The target is dihydrofolate reductase from bacteria, the enzyme that makes tetrahydrofolate. The binder is an antibody Fv, a heavy and a light variable domain, numbered sequentially along each chain as shown.

Target sequence: MAKKTILYIAMSQDGFISGENDNLDFLNEYQVEGEDYGYANFISSIDFIVVGRKTYEKVLAMGYPYHNNKKVFVITRNSKESKNENLTFYNGNIKTLICQLKDSTNKHIYCDGGAELASYMLKSNLIDRLILSVIPLKLHKGTLLFENGLAPNAFELRKKEEYKSGLIQYCYELNI
Starting design, heavy then light: VH: QVQLVQSGGGLVKPGGSLRLSCAASGFKFSSHIMSWIRQAPGKGLEWVSDINHVDGGSEYADFVKGRLTISRDNVKNSMYLHMNSLRVEDTAVYYCAREGGPFNVWGQGTLVTVSA VL: EIVMTQSPGTLSLSPGETATLSCRASQMPLMPNEAWYQQRRGQAPRLLIYGTKPNKTDTPDRFRGSGSGTDFILTISRLEPEDFAVYYCQYISVNIITFGQGTKLEIK

The two are predicted to dock like this:
Amino acid sequence: MAKKTILYIAMSQDGFISGENDNLDFLNEYQVEGEDYGYANFISSIDFIVVGRKTYEKVLAMGYPYHNNKKVFVITRNSKESKNENLTFYNGNIKTLICQLKDSTNKHIYCDGGAELASYMLKSNLIDRLILSVIPLKLHKGTLLFENGLAPNAFELRKKEEYKSGLIQYCYELNI
Amino acid sequence: QVQLVQSGGGLVKPGGSLRLSCAASGFKFSSHIMSWIRQAPGKGLEWVSDINHVDGGSEYADFVKGRLTISRDNVKNSMYLHMNSLRVEDTAVYYCAREGGPFNVWGQGTLVTVSA
Amino acid sequence: EIVMTQSPGTLSLSPGETATLSCRASQMPLMPNEAWYQQRRGQAPRLLIYGTKPNKTDTPDRFRGSGSGTDFILTISRLEPEDFAVYYCQYISVNIITFGQGTKLEIK
């Protein structure tokens, strides 16, 4: 089974992953009791999480338990001591990190964003699969995942799943 | 129960102005994207503009940019289309619609005729 | 830039027959979802189908959507008199909202 680096991220219908000032409140209405949008199955396939520092801090403030036996690499310019053996603040070359992580696991790597890290990894051909959760809301401003709304020409749509909330999840695989 | 009732429209000379109104009832208006779609006589549907409920962020089709302005009043549960510098090709039935992915609720339509 | 093309332009059938209406996008849009609308003479459009699921909440079971990629189809089984109307397809995408030009379903 080929190891994949997977971008798993939510966005507005018009492609924004956050509002102004990295605001994520637009997602709250889609947090529905008893519905995880396939997250449990996804996370079970993951050994390593790679995330930008701003996103890491916001996700922790929202109560996400990064400590769930997954090793987390927070991409930052400022190295810090880590109190947790499952948490590393990484300031090195991201391509080198991804290669090392793929060599050390039989499972997948999860890129949790934000937009800067996701955009860099997409442009650097470090993402193999896109799992995009699109909610039926247009923000018209904020942080775009894809600059200028450009289609991911290198990726092929493999699956689309509609949820009762109106959220639609799209799975794209890298061509070639 | 869910309803969009439109008003405004009519006959206007080229270069003229109109304001279209769309009044909502039967749902929480302040929680929905609202849109304008138009249909010229004998033609298909064209998206014109939309406005979100978060901060009033709006987008416009290229053929109306700078001439039309969408607005909403969440206290009155109403949406408006302010139309200026009207042209003959703007002649159409204008529909307001609630957007939730697709256009899932439609008003009855308002005819705007632009003629010399 | 994506053009939605419906075919046929006009379809003439009798009540009880099955109608097949086609819609094609000129290229694959980003994060697409399909919609179908019905417009009876003198009325506003109404949503019939959204996505790959065959029915919206109040849409009769005889209306079914299908298709993949750039091509999708509306099938209307056991045509009733009220089904003779104009039908519009739409691809809803992150970067465009585009309608087809319409298919008129008329009584033979």
């Amino acid at each position: 089974m080929a190891k994949k680096t997977i971008l798993y991220i939510a966005m507005s219908q018009d492609g924004f992953i956050s509002g102004e000032n990295d605001n994520l409140d637009f997602l709250n209405e889609y947090q529905v009791e008893g519905e995880d949008y396939g997250y449990a199955n996804f996370i079970s396939s993951i050994d390593f999480i790679v995330v930008g520092r701003k996103t890491y801090e916001k996700v922790l403030a929202m109560g996400y338990p990064y400590h769930n036996n997954k090793k987390v690499f927070v991409i930052t310019r400022n190295s810090k001591e880590s109190k947790n053996e499952n948490l590393t603040f990484y300031n090195g070359n991201i391509k080198t990190l991804i290669c090392q992580l793929k060599d050390s696991t039989n499972k997948h790597i999860y890129c949790d964003g934000g937009a800067e890290l996701a955009s860099y990894m997409l442009k650097s051909n470090l993402i193999d699969r896109l799992i995009l959760s699109v909610i039926p809301l247009k923000l018209h401003k904020g942080t775009l995942l894809f600059e200028n709304g450009l289609a991911p020409n290198a990726f092929e749509l493999r699956k689309k799943e509609e949820y009762k909330s109106g959220l639609i999840q799209y799975c794209y695989e890298l061509n070639i | 129960q869910v309803q969009l009732v439109q008003s405004g429209g009519g006959l206007v000379k080229p270069g003229g102005s109109l304001r279209l109104s769309c009044a909502a009832s039967g749902f929480k208006f302040s929680s929905h994207i609202m849109s304008w779609i138009r249909q010229a006589p004998g033609k298909g549907l064209e998206w014109v503009s939309d406005i979100n409920h978060v901060d009033g962020g709006s987008e416009y089709a290229d053929f109306v940019k700078g001439r039309l302005t969408i607005s909403r009043d969440n206290v009155k549960n109403s949406m408006y289309l302010h139309m200026n510098s009207l042209r003959v090709e703007d002649t159409a039935v204008y529909y307001c619609a609630r957007e939730g992915g697709p256009f899932n609720v439609w008003g009855q339509g308002t005819l705007v005729t632009v003629s010399a | 830039e994506i053009v939605m093309t419906q075919s046929p332009g006009t379809l003439s059938l009798s009540p009880g027959e099955t109608a097949t209406l086609s819609c094609r996008a000129s290229q694959m849009p980003l994060m697409p979802n399909e919609a179908w609308y019905q417009q009876r003479r003198g009325q506003a459009p109404r949503l019939l189908i959204y996505g790959t699921k065959p029915n919206k909440t109040d849409t009769p079971d005889r209306f079914r959507g299908s298709g993949s990629g750039t091509d999708f189809i509306l099938t209307i089984s056991r045509l009733e008199p009220e089904d003779f109307a104009v039908y519009y397809c739409q691809y809803i995408s992150v970067n465009i909202i585009t309608f087809g030009q319409g298919t008129k379903l008329e009584i033979k």

The site is a patch of β-strands bordered by loops. Its strands offer greasy and aromatic side chains such as Leu132, Val134, Tyr170 and Tyr172, while lysines (Lys138, Lys141, Lys160) put positive charge around them. Residues marked heavy or light belong to the binder; all others belong to the target. Every structure and every binding effect described here is a computer's prediction, not a laboratory measurement. Each variant is compared with the baseline, the best design so far.

Heavy Asp50 and Asp55, light Gly51

Problem: In CDR-H2, heavy Asp50 forms a salt bridge with Lys138 and a hydrogen bond with His140. Heavy Asp55 pairs with Lys141 but lies near the like-charged Glu20. Light Gly51, in CDR-L2, only grazes Glu162. True or false: heavy Asp50→Asn, heavy Asp55→Asn and light Gly51→Leu together strengthen binding to the target.

Solution: False; binding is predicted to get weaker, and the baseline stays. Heavy Asn50 keeps the His140 hydrogen bond but not the salt bridge, and heavy Asn55 bonds to the backbone of Leu139 instead of pairing with Lys141. Losing two negative charges beside lysines is a likely reason, though the three substitutions are not separated.

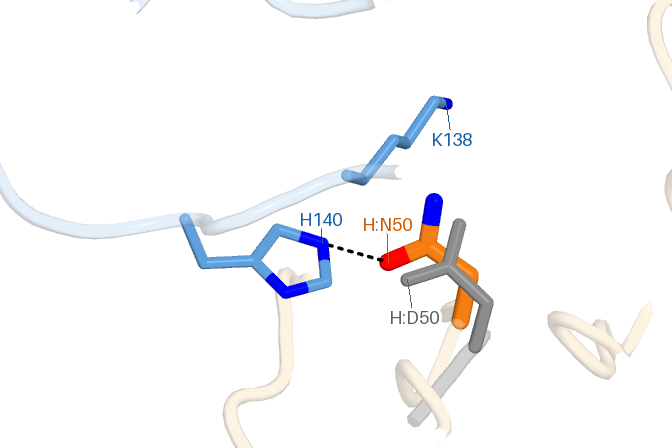
Close-up of heavy Asp50→Asn near the target's Lys138 and His140, with the old side chain gray, the new one orange and the target's residues blue. These views use one predicted model apiece and draw its polar contacts as dashes; a bond that most other predictions lack is treated as absent in the text.

Heavy His53, light Leu30 and Met31

Problem: Heavy His53 lightly touches Glu29 and Leu137. In CDR-L1, light Leu30 packs against Phe146, Leu150 and Ala151, while light Met31 fills a pocket of Met11, Leu132, Val134 and Tyr170 and makes backbone hydrogen bonds to Tyr170 and Tyr172. Do heavy His53→Val, light Leu30→Tyr and light Met31→Val weaken binding?

Solution: Yes, by a large predicted margin, so the baseline is unchanged. The model cannot place this variant reliably against the target, so there are no new contacts to read and the cause stays open.

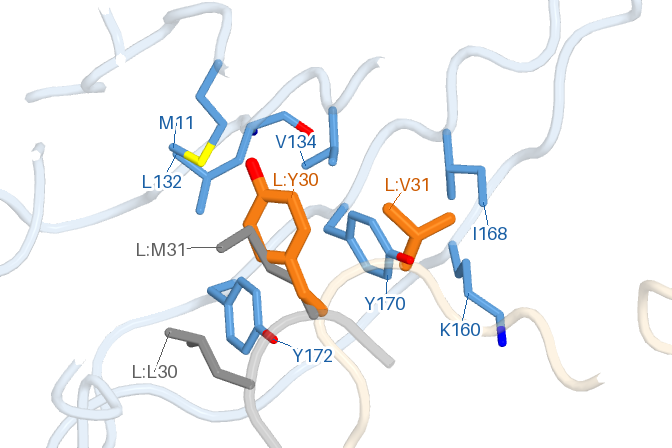
Close-up of light Leu30→Tyr and light Met31→Val, laid onto the earlier design's pose, with target residues including Leu132, Val134, Tyr170 and Tyr172.

Light Leu30 and Met31

Problem: The same two light-chain positions, with the same starting contacts, now take different residues. Tell me whether light Leu30→Phe with light Met31→Leu affects how the binder binds the target.

Solution: It seems to: binding is predicted to improve, and this variant becomes the baseline. Light Phe30 packs on Leu132, Phe146, Ala151 and Tyr172. Light Leu31 sits against Leu132, Val134, Tyr170 and Tyr172 and keeps both backbone hydrogen bonds. A broad aromatic ring probably suits this greasy surface, but the pair is tested only together.

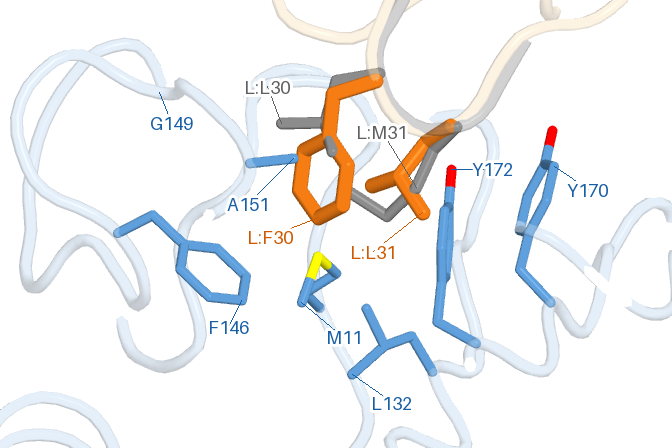
Close-up of light Leu30→Phe and light Met31→Leu with target residues including Leu132, Phe146, Ala151, Tyr170 and Tyr172.

Heavy Ile33, light Pro29 and Ile97

Problem: Heavy Ile33, in CDR-H1, packs on Leu137 and Lys138. Light Pro29 grazes Tyr172, and light Ile97, in CDR-L3, grazes Lys138. Would heavy Ile33→Asn, light Pro29→Glu and light Ile97→Glu be considered an affinity-maturing change?

Solution: Yes, the set is predicted to mature affinity, and it becomes the baseline. Heavy Asn33 hydrogen-bonds to the backbone of Lys138. Light Glu97 forms a salt bridge with Lys138 and a hydrogen bond with Gln13, while light Glu29 still only grazes Tyr172. The new charge pair is a plausible contributor, not an isolated one.

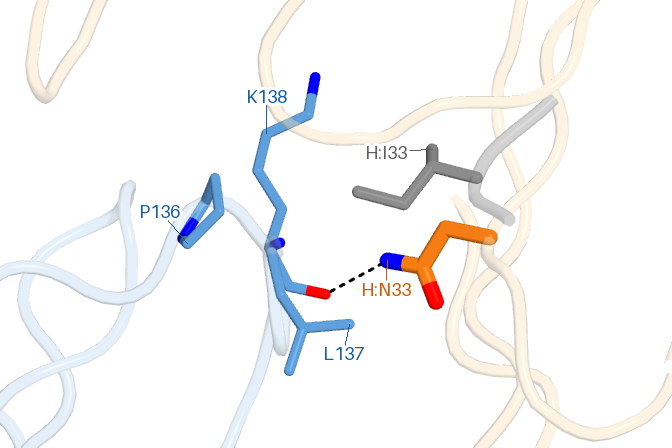
Close-up of heavy Ile33→Asn with the target's Pro136, Leu137 and Lys138.

Heavy Ser58, light Phe30 and Glu34

Problem: Heavy Ser58 brushes His140. Light Phe30 packs on Leu132, Phe146, Ala151 and Tyr172, and light Glu34 forms a salt bridge with Lys160. Do heavy Ser58→Thr, light Phe30→Met and light Glu34→Leu help or hurt?

Solution: They hurt, and the predicted loss is large; the baseline holds. Heavy Thr58 behaves like the serine. Light Met30 packs on Phe146, Pro152 and Tyr172, but light Leu34 finds no steady partner. An uncharged leucine cannot pair with Lys160, which may account for part of the loss.

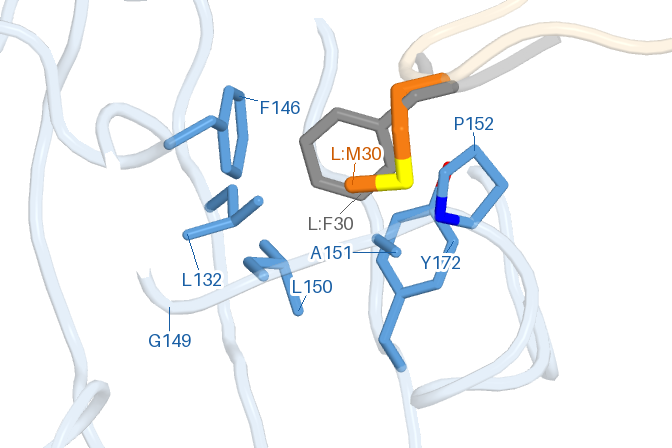
Close-up of light Phe30→Met with target residues including Leu132, Phe146, Ala151, Pro152 and Tyr172.

Heavy Ser58, light Asn33 and Val94

Problem: Heavy Ser58 again brushes His140. Light Asn33 hydrogen-bonds to Lys160 and packs on Ile168, and light Val94, in CDR-L3, packs on Asp14. True or false: heavy Ser58→Thr, light Asn33→Arg and light Val94→Leu strengthen binding to the target.

Solution: False; predicted binding is essentially unchanged, and the baseline stays. Light Arg33 gives up Lys160, hydrogen-bonds to Tyr170 and packs on Gln13 and Ile168. Light Leu94 reaches Ala151 as well as Asp14. Contacts lost and gained may roughly cancel.

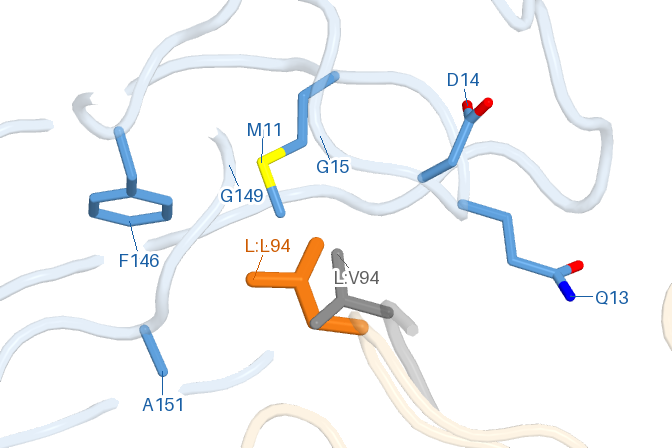
Close-up of light Val94→Leu with target residues including Asp14, Gly15, Gly149 and Ala151.

Light Phe30 and Asn95

Problem: Light Phe30 has its broad packing on Leu132, Phe146, Ala151 and Tyr172, while light Asn95 just touches Gly149. Do light Phe30→Leu and light Asn95→Met weaken binding?

Solution: Yes, they are predicted to, and by a lot; the baseline remains. Light Leu30 packs on Phe146, Leu150 and Tyr172 but leaves Leu132 and Ala151, and light Met95 has no steady contact. Nearby, light Leu31 loses its backbone hydrogen bond to Tyr170. The smaller, non-aromatic side chain at 30 is a likely factor, although Met95 came with it.

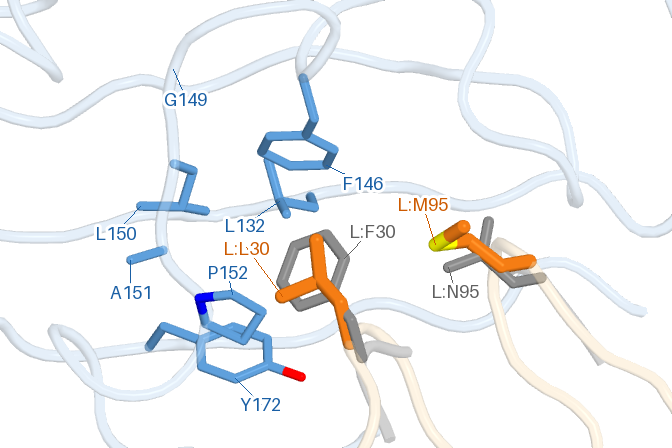
Close-up of light Phe30→Leu and light Asn95→Met with target residues including Leu132, Phe146, Gly149, Ala151 and Tyr172.

Heavy Asn33, light Val94 and Asn95

Problem: Heavy Asn33 hydrogen-bonds to the backbone of Lys138, light Val94 packs on Asp14, and light Asn95 touches Gly149. Tell me whether heavy Asn33→Met, light Val94→Leu and light Asn95→Asp affect how the binder binds the target.

Solution: They don't appear to; the prediction is about level and the baseline stays. Heavy Met33 packs on Leu137 and Lys138, light Leu94 stays on Asp14, and light Asp95 lightly touches Asp14 and Lys138. At heavy 33, packing may stand in for the lost hydrogen bond.

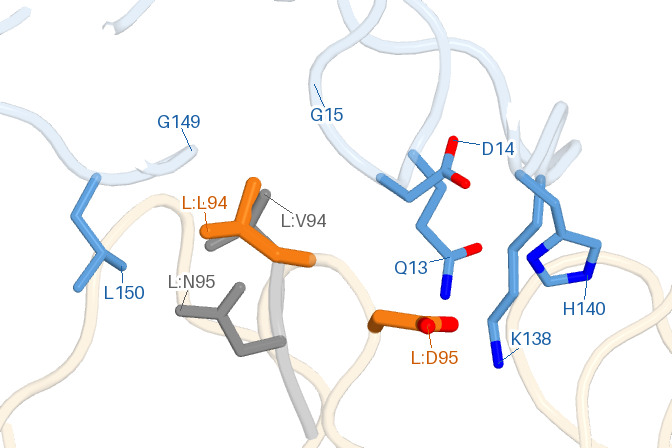
Close-up of light Val94→Leu and light Asn95→Asp with target residues including Asp14, Lys138 and Gly149.

Heavy Asn52, light Tyr50 and Gly51

Problem: Heavy Asn52, in CDR-H2, hydrogen-bonds to the backbone of Leu139. Light Tyr50, a framework residue, packs on Ile168, and light Gly51 grazes Glu162. Would heavy Asn52→Arg, light Tyr50→Phe and light Gly51→Leu be considered an affinity-maturing change?

Solution: No, the set is predicted to erode affinity, so the baseline stands. Heavy Arg52 packs on His140 but lies near the like-charged Lys141, and heavy Asp50 loses its contacts with Lys138 and His140. Light Phe50 and Leu51 actually gain packing, on Pro136 and Glu162 respectively. Positive charge added beside a lysine is the likelier drawback.

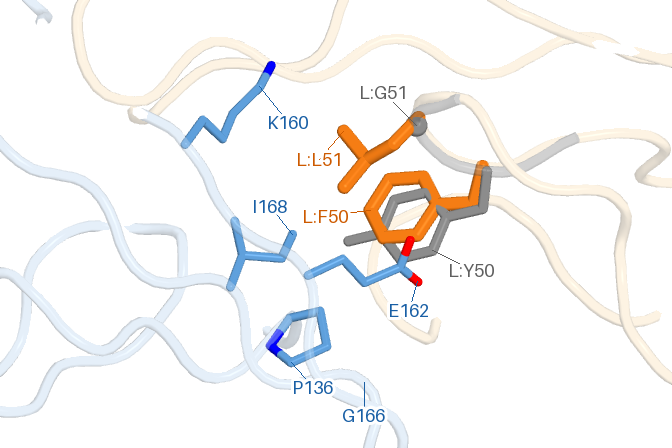
Close-up of light Tyr50→Phe and light Gly51→Leu with target residues including Pro136, Glu162 and Ile168.

Heavy Glu59, light Lys53 and Val94

Problem: Heavy Glu59 packs on His140, light Lys53 grazes Glu162, and light Val94 packs on Asp14. Do heavy Glu59→Leu, light Lys53→Tyr and light Val94→Lys help or hurt?

Solution: They are predicted to hurt, and the baseline is kept. The new residues make reasonable contacts: heavy Leu59 on His140, light Tyr53 on Glu162, and light Lys94 on Asp14 with a hydrogen bond to the backbone of Gly149. Elsewhere, light Leu31 loses its backbone hydrogen bonds to Tyr170 and Tyr172, and light Asn33 loses Lys160. Those losses may outweigh the gains, but no single substitution can be blamed.

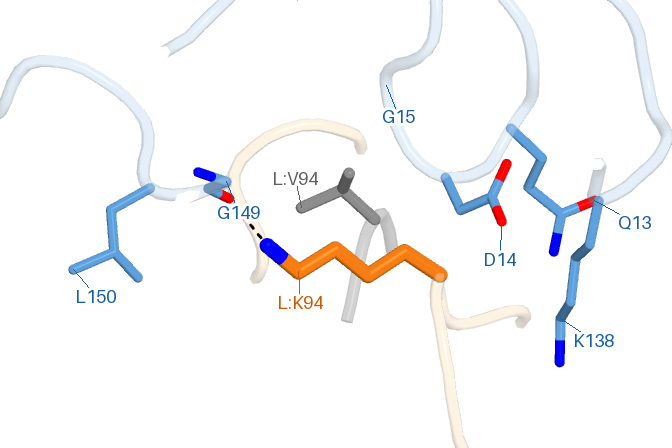
Close-up of light Val94→Lys with target residues including Asp14, Lys138 and Gly149.

Light Asn33 and Val94

Problem: Two substitutions seen earlier return without heavy Ser58→Thr. Light Asn33 still bonds to Lys160 and packs on Ile168; light Val94 still packs on Asp14. True or false: light Asn33→Arg and light Val94→Leu strengthen binding to the target.

Solution: False; binding is again predicted to be essentially unchanged, and the baseline stays. Light Arg33 and Leu94 make the same contacts as before, with Tyr170, Gln13 and Ile168 for the first and Asp14 and Ala151 for the second. Since the result matches the earlier trio, threonine at heavy 58 seems to matter little.

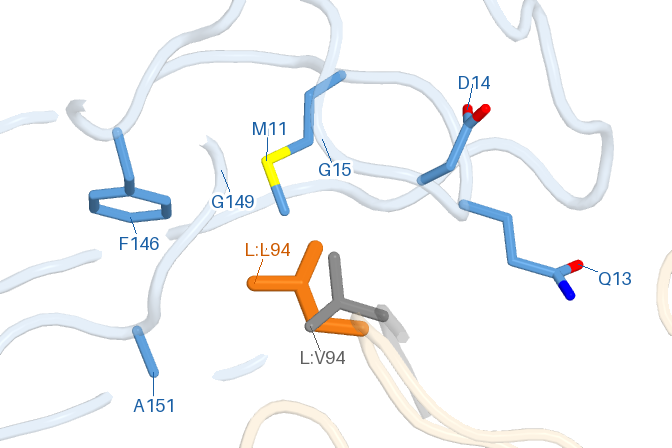
Close-up of light Val94→Leu, without the heavy-chain change, with target residues including Asp14, Gly149 and Ala151.

Heavy Ser31 and Asp55, light Val94

Problem: Heavy Ser31, in CDR-H1, has no steady contact. Heavy Asp55 now has only the like-charged Glu20 close by, and light Val94 packs on Asp14. Do heavy Ser31→Lys, heavy Asp55→Gly and light Val94→Leu weaken binding?

Solution: No, they are predicted to strengthen it, and this variant becomes the baseline. Heavy Lys31 forms a salt bridge with Glu29. Heavy Gly55 touches nothing steadily, but its neighbor Gly56 gains a backbone hydrogen bond to Lys141. Light Leu94 stays on Asp14. Better charge matching on the heavy chain is a reasonable explanation, shared between two substitutions.

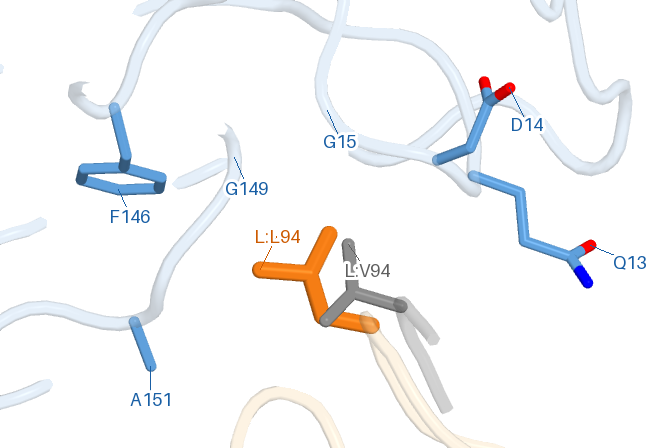
Close-up of light Val94→Leu, made alongside two heavy-chain changes, with target residues including Asp14, Gly15 and Ala151.

Heavy Asp50, light Phe30 and Glu34

Problem: Heavy Asp50 forms a salt bridge with Lys138 and a hydrogen bond with His140. Light Phe30 packs on Leu130, Leu132, Phe146, Ala151, Pro152 and Tyr172, and light Glu34 pairs with Lys160. Tell me whether heavy Asp50→Tyr, light Phe30→Val and light Glu34→Lys affect how the binder binds the target.

Solution: They seem to: binding is predicted to weaken greatly, and the baseline stays. The model offers no trustworthy placement, so no new contacts can be described. The set does remove two negative charges that face lysines and one large aromatic ring, any of which could contribute.

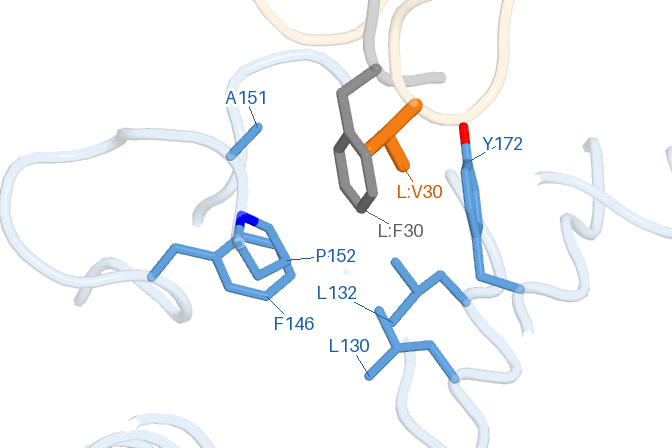
Close-up of light Phe30→Val, laid onto the earlier design's pose, with target residues including Leu130, Leu132, Phe146 and Tyr172.

Heavy Glu99, light Asn33

Problem: Heavy Glu99, in CDR-H3, lightly touches Lys138. Light Asn33 hydrogen-bonds to Lys160 and packs on it. Would heavy Glu99→Arg and light Asn33→Leu be considered an affinity-maturing change?

Solution: No, affinity is predicted to stay flat, and the baseline is kept. Heavy Arg99 packs on Lys138 despite the like charge, and light Leu33 packs on Ile168. Heavy Asp50 loses its salt bridge with Lys138 but packs on His140. New packing may offset the lost polar contacts.

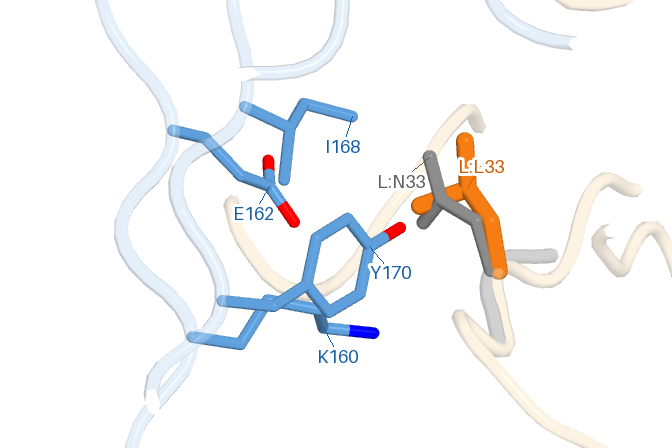
Close-up of light Asn33→Leu with the target's Lys160, Glu162, Ile168 and Tyr170.

What the target wants

The overall best is the variant carrying heavy Lys31, heavy Gly55 and light Leu94 on top of the earlier gains. It is predicted to bind far better than the starting design.

Final design, heavy then light: VH: QVQLVQSGGGLVKPGGSLRLSCAASGFKFSKHNMSWIRQAPGKGLEWVSDINHVGGGSEYADFVKGRLTISRDNVKNSMYLHMNSLRVEDTAVYYCAREGGPFNVWGQGTLVTVSA VL: EIVMTQSPGTLSLSPGETATLSCRASQMEFLPNEAWYQQRRGQAPRLLIYGTKPNKTDTPDRFRGSGSGTDFILTISRLEPEDFAVYYCQYISLNIETFGQGTKLEIK

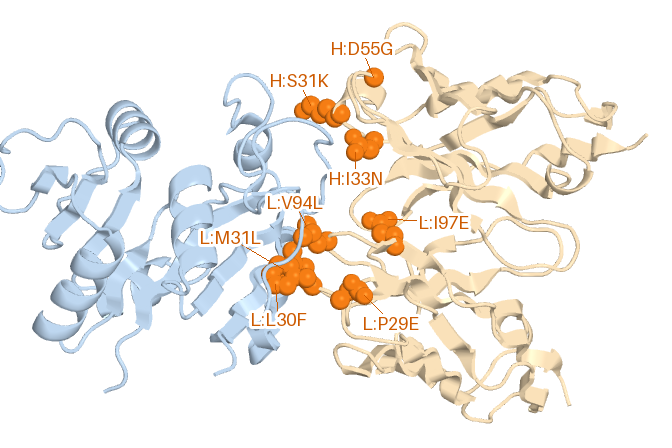
The whole final complex, target pale blue and binder pale orange, with the side chains that differ from the start as orange spheres.

The predictions favor a greasy light-chain center framed by well-matched charges. At light 30 they favor phenylalanine: every variant that replaces it with methionine, leucine or valine falls far behind, though always with other changes. Leucine at light 31 is part of a predicted gain, while valine there appears only in a failed group.

Around that center, the lysines call for acids. Light Glu34 faces Lys160, and both variants that remove it do much worse. Heavy Asp50 faces Lys138 and His140, and both variants that replace it lose ground, although its salt bridge can disappear without a predicted cost. Light Glu97 also pairs with Lys138, and heavy Lys31 answers Glu29; each arrived in an improving group and was never tested alone.

Other positions are more forgiving. Light 33 accepts asparagine, arginine or leucine, and heavy 33 accepts asparagine or methionine, with little predicted change. What to avoid, with the doubt that grouped changes bring, is shrinking light Phe30, removing acids that face lysines, and placing arginine at heavy 52 near Lys141.